# Side-chain edits in a minibinder against a Microbacterium winged helix-turn-helix protein

The binder covers a surface of helices, strands and adjoining loops on its target, a winged helix-turn-helix domain-containing protein from Microbacterium. Nonpolar side chains lie there among polar and charged ones.

Target sequence: MPEHAPELVDDLVKTIGLSPSRAGIIRITYQHGHVTAGQLMEQLGIARSTLTHHIQPLVEAGVLIAETDPSRAGTASGYNRILWRVDHDVLQQLLRGVSLALTGE

Starting minibinder, 67 residues: SPYFDPGFIEYMRRNLTEEEFERKLRRYLELVDRTNNGDPDAKELLEAFFDGALYIVAQKKAAARRQ

Predicted structure:
């Protein structure tokens, strides 16, 4: 294995995570295209602090992107309706990096 | 209180400047207090506050990632 593979594996594990919650965040967001934080908390049964803990490394890696919703149909003011989506290219690159780190391919 | 979340406070502390955090914390605690007292407008604003804080932090991290 290349000298840097252990550090890459550590970074990828922290980004992807092995927890059901973080994997669920990625899967639900990927499947729906766009989701709100409230939808993620409700569907996963997790608290705000748990959501923020898992979202942070995903945003740092570029896997999750926060966007404002121009329709803002969810509130009277339209204020702060934030939608999360997966960057599919970044996710695929990350998954390929995990494969390389674990198998050398 | 189900609206008071020390973990979220810590999230803001770690990811915002001291000035941003102090301003956000005062607003957060105000909204929590009003929501605990039954103000339905404050409850909606509290959900928007949470989303806004996540968005601000996400934008900071995206900008840092481009460096």
């Amino acid at each position: 294995m290349p000298e840097h593979a252990p550090e890459l594996v550590d970074d990828l594990v922290k980004t992807i995570g092995l927890s059901p919650s973080r994997a669920g965040i990625i899967r639900i967001t990927y499947q729906h295209g766009h989701v709100t934080a409230g939808q993620l908390m409700e569907q996963l049964g997790i608290a705000r602090s748990t959501l923020t803990h898992h979202i942070q490394p995903l945003v740092e890696a570029g896997v999750l992107i926060a966007e404002t919703d121009p329709s803002r149909a969810g509130t009277a003011s339209g204020y702060n309706r934030i939608l999360w989506r997966v960057d599919h290219d970044v996710l695929q690159q990350l998954l390929r990096g995990v494969s390389l780190a674990l198998t050398g391919e | 209180s189900p609206y008071f979340d020390p973990g979220f406070i810590e999230y803001m502390r770690r990811n915002l400047t001291e000035e941003e955090f102090e301003r956000k914390l005062r607003r957060y605690l105000e909204l929590v207090d009003r929501t605990n007292n039954g103000d339905p407008d404050a409850k909606e604003l509290l959900e928007a506050f949470f989303d806004g804080a996540l968005y601000i932090v996400a934008q900071k991290k995206a900008a840092a990632r481009r460096q």

Helix 3 of the binder supplies most of the starting interface, with further contacts from helix 1 and the loop before it. Every structure and every effect on binding described here is a computational prediction, and none is measured.

## 1. L54M

Binder L54, in helix 3, rests against target T52 and W84. Judged against the starting design, L54M confers greatly improved predicted binding. M54 keeps both partners and adds target A37 and L51, probably because its unbranched, flexible chain reaches farther into this nonpolar patch. Binder F8 also gains contact with target T52, while binder F50 loses target M41, L51 and T52. This variant becomes the working design.

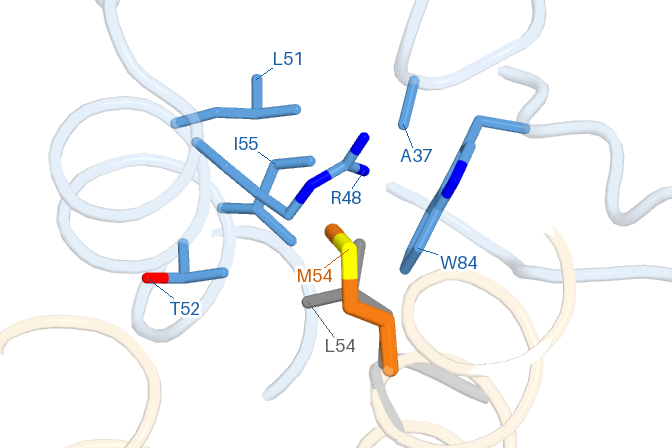
L54M with target A37, L51, T52 and W84, showing the old side chain in gray, the new one in orange and target residues in blue. Throughout, dashed lines are the polar contacts of just the one model drawn; the text counts only contacts that most of the models share.

## 2. Y11W and K61R

Binder Y11, in helix 1, touches target T52, while K61, in helix 3, lies against target V59 and forms a salt bridge with E60. The pair gives a much worse predicted binder and is dropped. W11 adds a hydrogen bond to target Q56. R61 keeps the salt bridge but leaves V59, a possible loss of nonpolar packing, though this step cannot separate the edits.

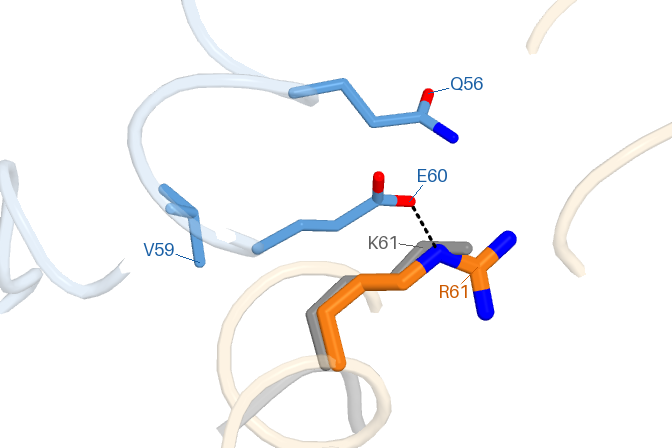
K61R beside target Q56, V59 and E60.

## 3. F4Y and K61L

Binder F4 is a loop residue with no stable target contact, and K61 meets target V59 and E60. The computed effect of F4Y with K61L is favorable for binding, and both join the working design. Y4 stays off the target. L61 gives up the salt bridge and lies across target Q56, V59 and E60, while binder Q59 gains a hydrogen bond to the backbone of target A66. Leucine's nonpolar packing is a plausible reason, but neither edit is tested alone.

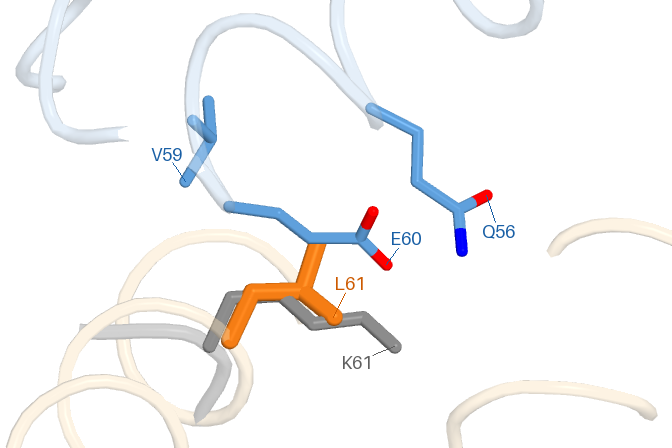
K61L beside target Q56, V59 and E60.

## 4. Y11M

The ring of binder Y11 leans on target T52. Relative to the working design, Y11M confers diminished predicted binding and is not kept. M11 touches target T52 and Q56, but binder F8 loses target R48, and M54 loses target A37 and L51. A flexible chain may brace this part of the interface less well than a flat ring.

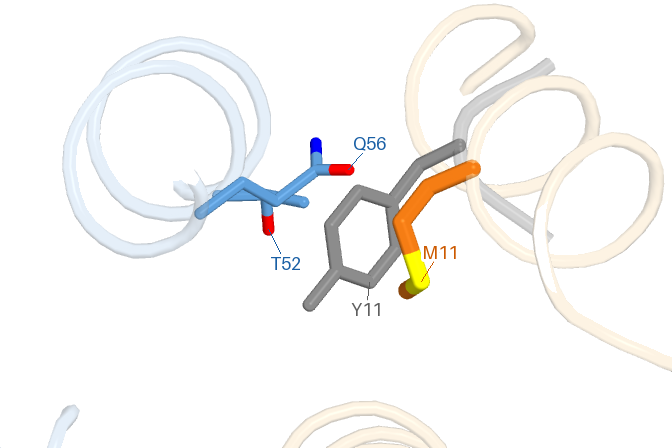
Y11M with target T52 and Q56.

## 5. D5Q and E44F

Binder D5, in the opening loop, grazes target R48 and S49, and E44, in helix 3, brushes target S77. Together, D5Q and E44F make a much worse binder in the prediction, and both are discarded. The variant cannot be placed reliably on the target, so no contacts are available to explain the result or assign it to either edit.

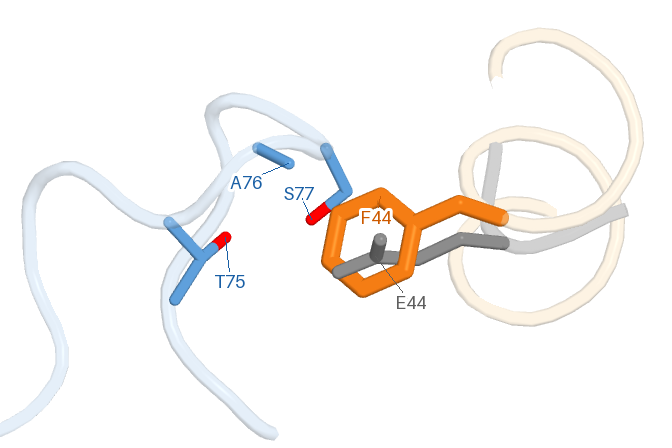
E44F, laid onto the earlier design's pose, near target T75, A76 and S77.

## 6. Y55R

Binder Y55, in helix 3, spreads over target strand residues A66, E67, T68 and I82. The modelled effect of Y55R is unfavorable for binding, so tyrosine stays. R55 still touches target I82 and hydrogen bonds to T68 and the backbone of N80 and R81, but it leaves A66 and E67. These polar bonds apparently do not make up for a broad ring lying on the strands.

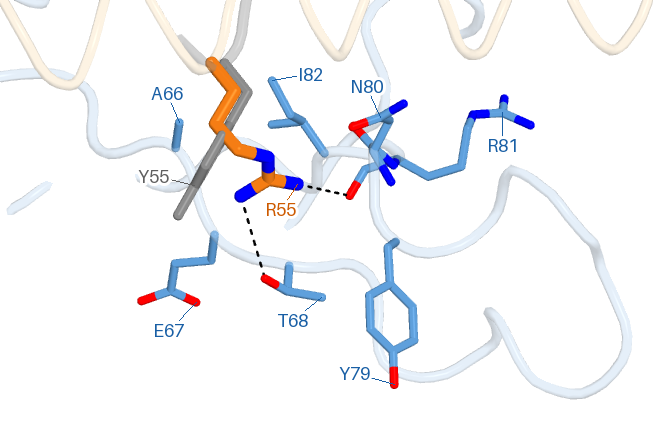
Y55R among target A66, E67, T68, N80, R81 and I82.

## 7. Y11W

Tryptophan replaces binder Y11 over target T52, this time as a single edit. Judged against the working design, Y11W confers essentially no change in predicted binding and is not adopted. W11 keeps T52 and hydrogen bonds to target Q56, so a larger ring seems acceptable. This points to K61R as the likelier liability in step 2, although the background differs.

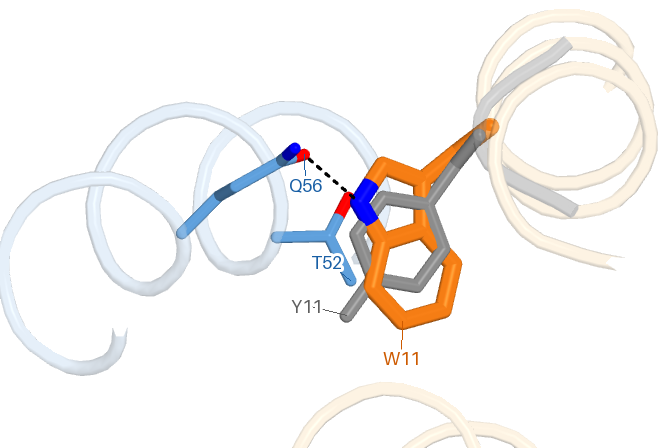
Y11W with target T52 and Q56.

## 8. Y11F

Y11F removes the hydroxyl from the binder ring that meets target T52. The prediction is no real change in binding, and Y11 remains. F11 holds the same contact, suggesting that the ring matters more than the hydroxyl. Binder M54 loses target A37 and L51 here too, so that loss alone is a poor explanation for setbacks in other steps.

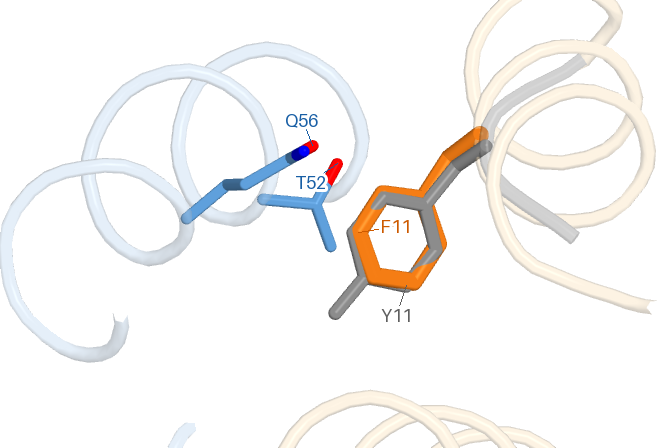
Y11F with target T52 and Q56.

## 9. Y11R

Y11R puts a long, positively charged chain where the binder's tyrosine covers target T52. Its computed effect is strongly unfavorable for binding, and it is set aside. No dependable arrangement of the complex emerges. Trading a ring for a charge may disturb local packing, but there are no contacts to confirm this.

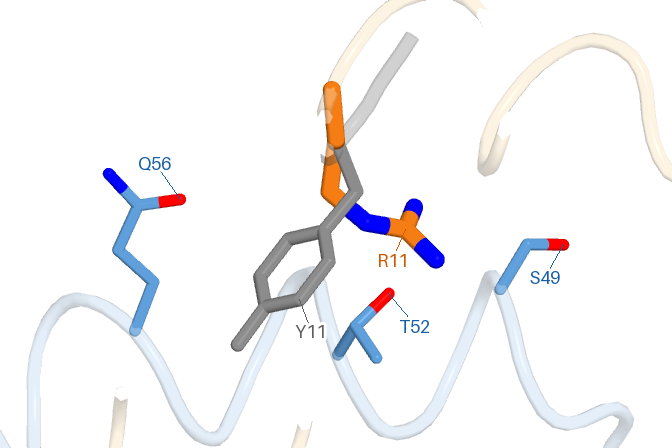
Y11R, laid onto the earlier design's pose, near target S49, T52 and Q56.

## 10. E44D and D51E

In helix 3, binder E44 skims target S77 and D51 sits against target I82. Compared with the working design, E44D and D51E confer no appreciable change in expected binding, and neither is retained. D44 has no lasting target contact, while E51 hydrogen bonds to the backbone of I82. Both edits preserve negative charge, which may be why the pair is tolerated.

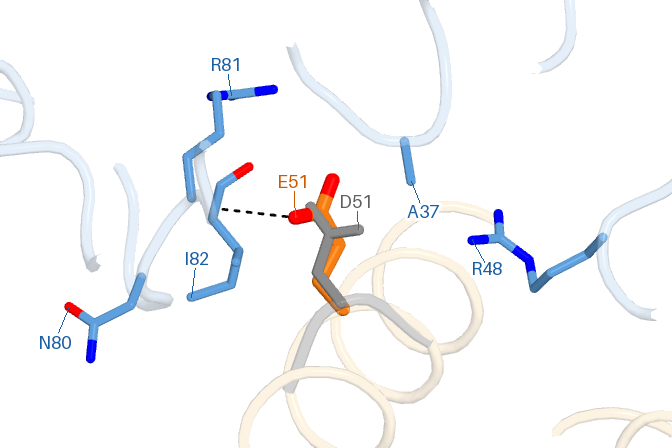
D51E with target R48, N80, R81 and I82.

## 11. Y11Q and A58M

Binder Y11 contacts target T52, and the small A58, in helix 3, tucks against target W84. Y11Q with A58M yields a much worse predicted binder, which is dropped. Q11 keeps T52 and M58 reaches target Q56, V59 and W84, but binder F8 loses T52. The missing ring, crowding at position 58 or both could be responsible.

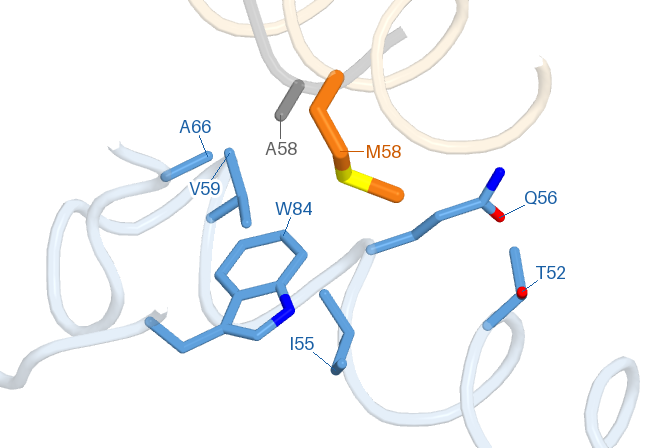
A58M among target I55, Q56, V59 and W84.

## 12. R65Y

Binder R65, near the end of helix 3, touches target A61 and G62 and hydrogen bonds to the backbone of E60 and A61. The predicted effect of R65Y is unfavorable for binding, so arginine stays. Y65 only rests on target E60. Arginine probably suits this spot because it can donate several hydrogen bonds to the carbonyls exposed where a target helix ends.

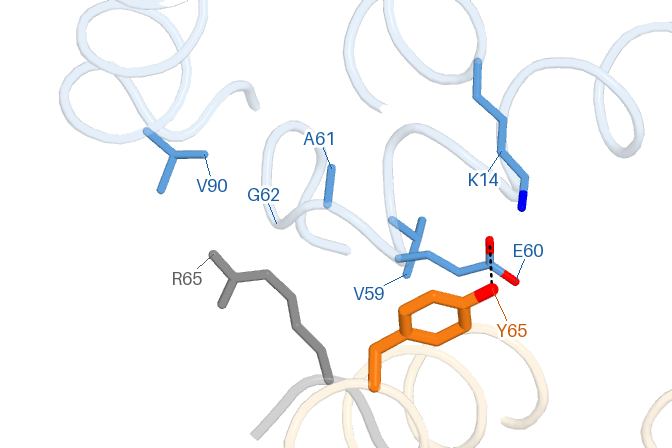
R65Y beside target E60, A61 and G62.

## 13. F8W

Binder F8, in helix 1, sits against target R48 and T52. Judged against the working design, F8W confers sharply diminished predicted binding and is not kept. W8 retains both partners, but contacts shift elsewhere: binder Y55 loses target E67, and binder A48 and D51 meet target R81. The bulkier ring may nudge helix 3 out of position.

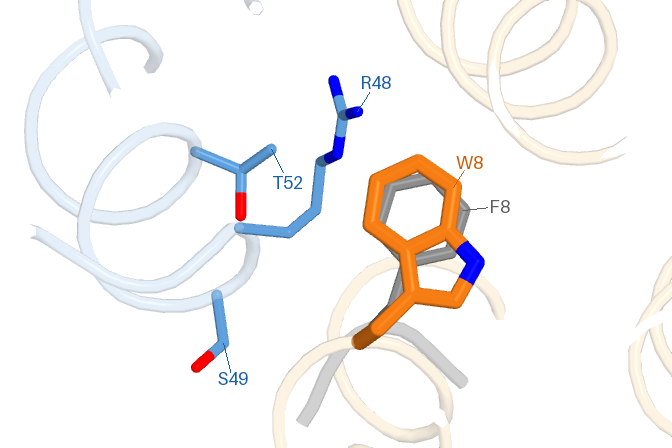
F8W with target R48, S49 and T52.

## 14. R14Q

Binder R14, in helix 1, donates a hydrogen bond to target Q56. With R14Q, modelled binding is about the same, and the working design stands. Q14 makes only glancing contact with Q56. The original bond seems to contribute little, as is common when water can take the place of a polar partner.

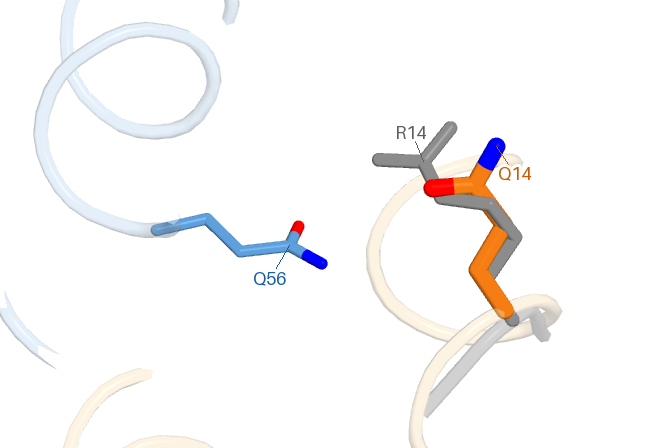
R14Q near target Q56.

## 15. Y11N

Y11N swaps the binder's ring over target T52 for a short amide. The computed effect is strongly unfavorable for binding, and tyrosine is retained. N11 touches T52 and hydrogen bonds to target Q56, yet binder F8 loses both target R48 and T52. An aromatic residue at position 11 may help seat its neighbor in a way that a hydrogen bond cannot.

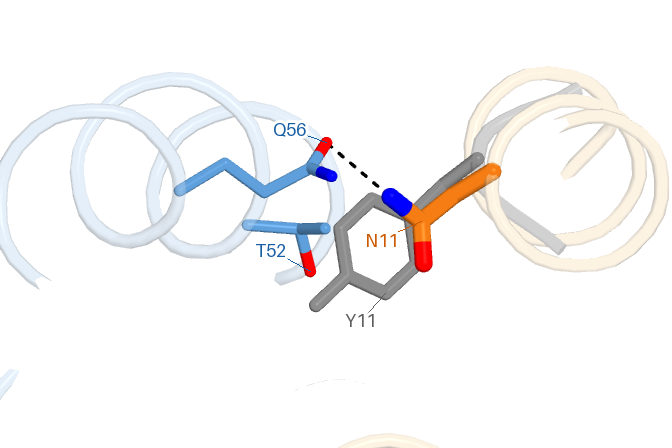
Y11N with target T52 and Q56.

## 16. A62G and R65V

In helix 3, binder A62 lightly touches target V59, while R65 bonds to the backbone of target E60 and A61. Relative to the working design, A62G and R65V confer greatly diminished predicted binding and are discarded. Neither new residue holds a contact with the target. Valine cannot replace arginine's hydrogen bonds and glycine tends to loosen helices, so either edit could contribute.

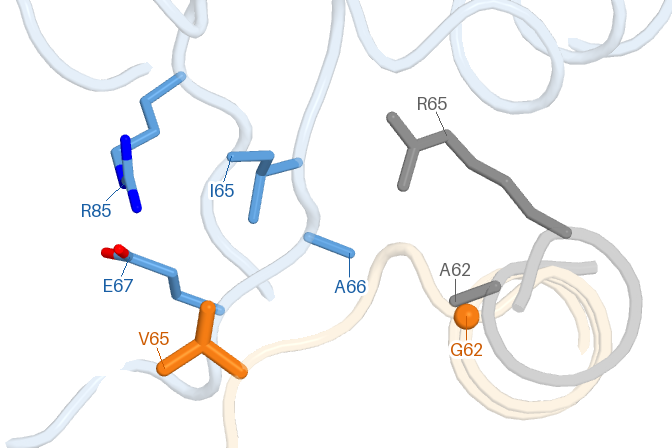
R65V and A62G, with the old binder laid onto the new pose, near target I65, A66, E67 and R85.

## 17. L45F

Binder L45, in helix 3, has no persistent target contact in the working design. For L45F, the prediction is little or no change in binding, and leucine stays. F45 likewise finds no steady partner, so the extra nonpolar surface presumably goes unused.

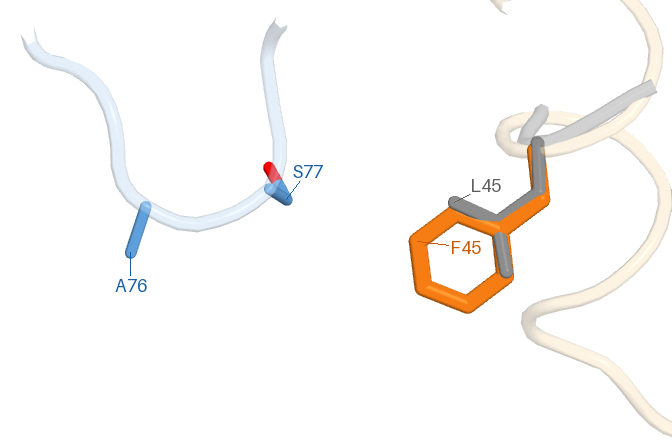
L45F near target A76 and S77.

## 18. E44L and Y55K

Binder E44 only just reaches target S77, whereas Y55 covers target A66, E67, T68 and I82. The predicted effect of E44L with Y55K is strongly unfavorable for binding, and neither is carried forward. The binder's placement is too uncertain to read contacts from. A penalty for losing the ring would agree with step 6, but a nonpolar residue at position 44 also features in step 5, so the cause remains open.

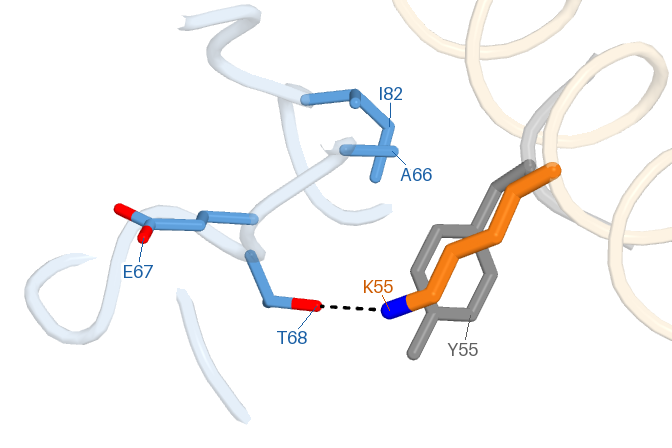
Y55K with target A66, E67, T68 and I82.

## 19. F50E

Binder F50, in helix 3, lies against the positively charged target R48. Judged against the working design, F50E confers improved predicted binding and is kept. E50 preserves that contact and adds a salt bridge, and binder D51 now pairs with R48 as well. With its nonpolar partners gone since step 1, this position is probably better served by a complementary charge than by a ring.

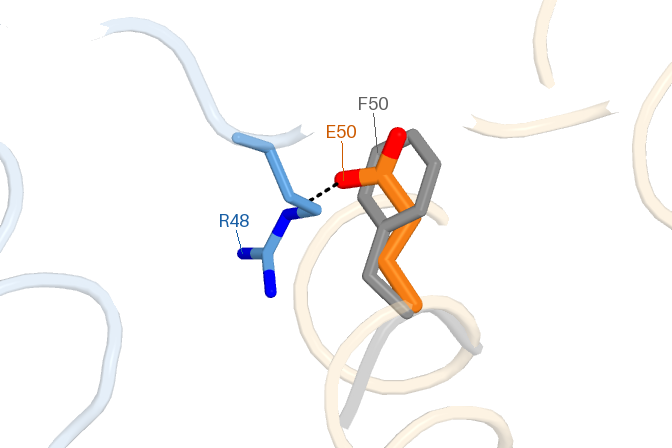
F50E beside target R48.

## The final design and what the target favors

The best design of the series carries F4Y, F50E, L54M and K61L. Its predicted binding is far better than that of the start, and its interface is modelled with confidence.

Final sequence: SPYYDPGFIEYMRRNLTEEEFERKLRRYLELVDRTNNGDPDAKELLEAFEDGAMYIVAQKLAAARRQ

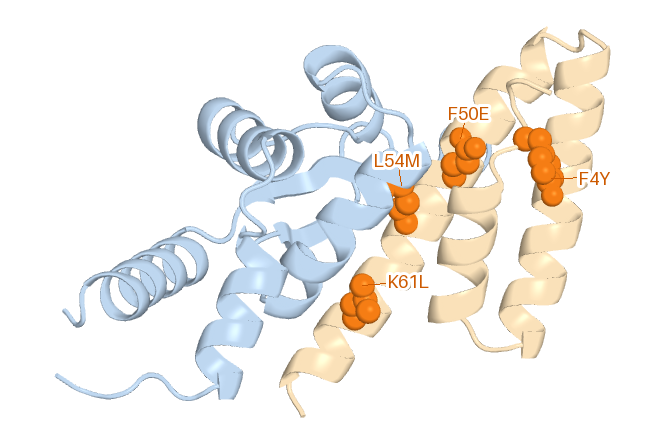
The whole final complex, with the target in pale blue, the binder in pale orange and the side chains that differ from the start as orange spheres.

The predictions favor a largely nonpolar face on binder helix 3. Flexible M54 reaches target A37, L51, T52 and W84, aromatic Y55 covers the strands, and small A58 fits against target V59 and W84. Leucine at binder position 61 appears to extend this face, although its gain is seen only together with F4Y. On helix 1, the predictions favor phenylalanine at position 8 and an aromatic ring at position 11, where tyrosine, phenylalanine and tryptophan fare about equally over target T52.

Around this core, the favored polar residues have specific partners: binder E50 and D51 pair with target R48, and binder R65 bonds to the backbone at the end of a target helix. Binder positions 14 and 45 tolerate the edits tried.

The predictions argue against nonaromatic residues at binder position 11, tryptophan at 8, arginine at 55 and tyrosine at 65. D5Q, nonpolar residues at 44, Y55K, A58M, K61R, A62G and R65V also warrant caution, though each is seen only alongside another edit.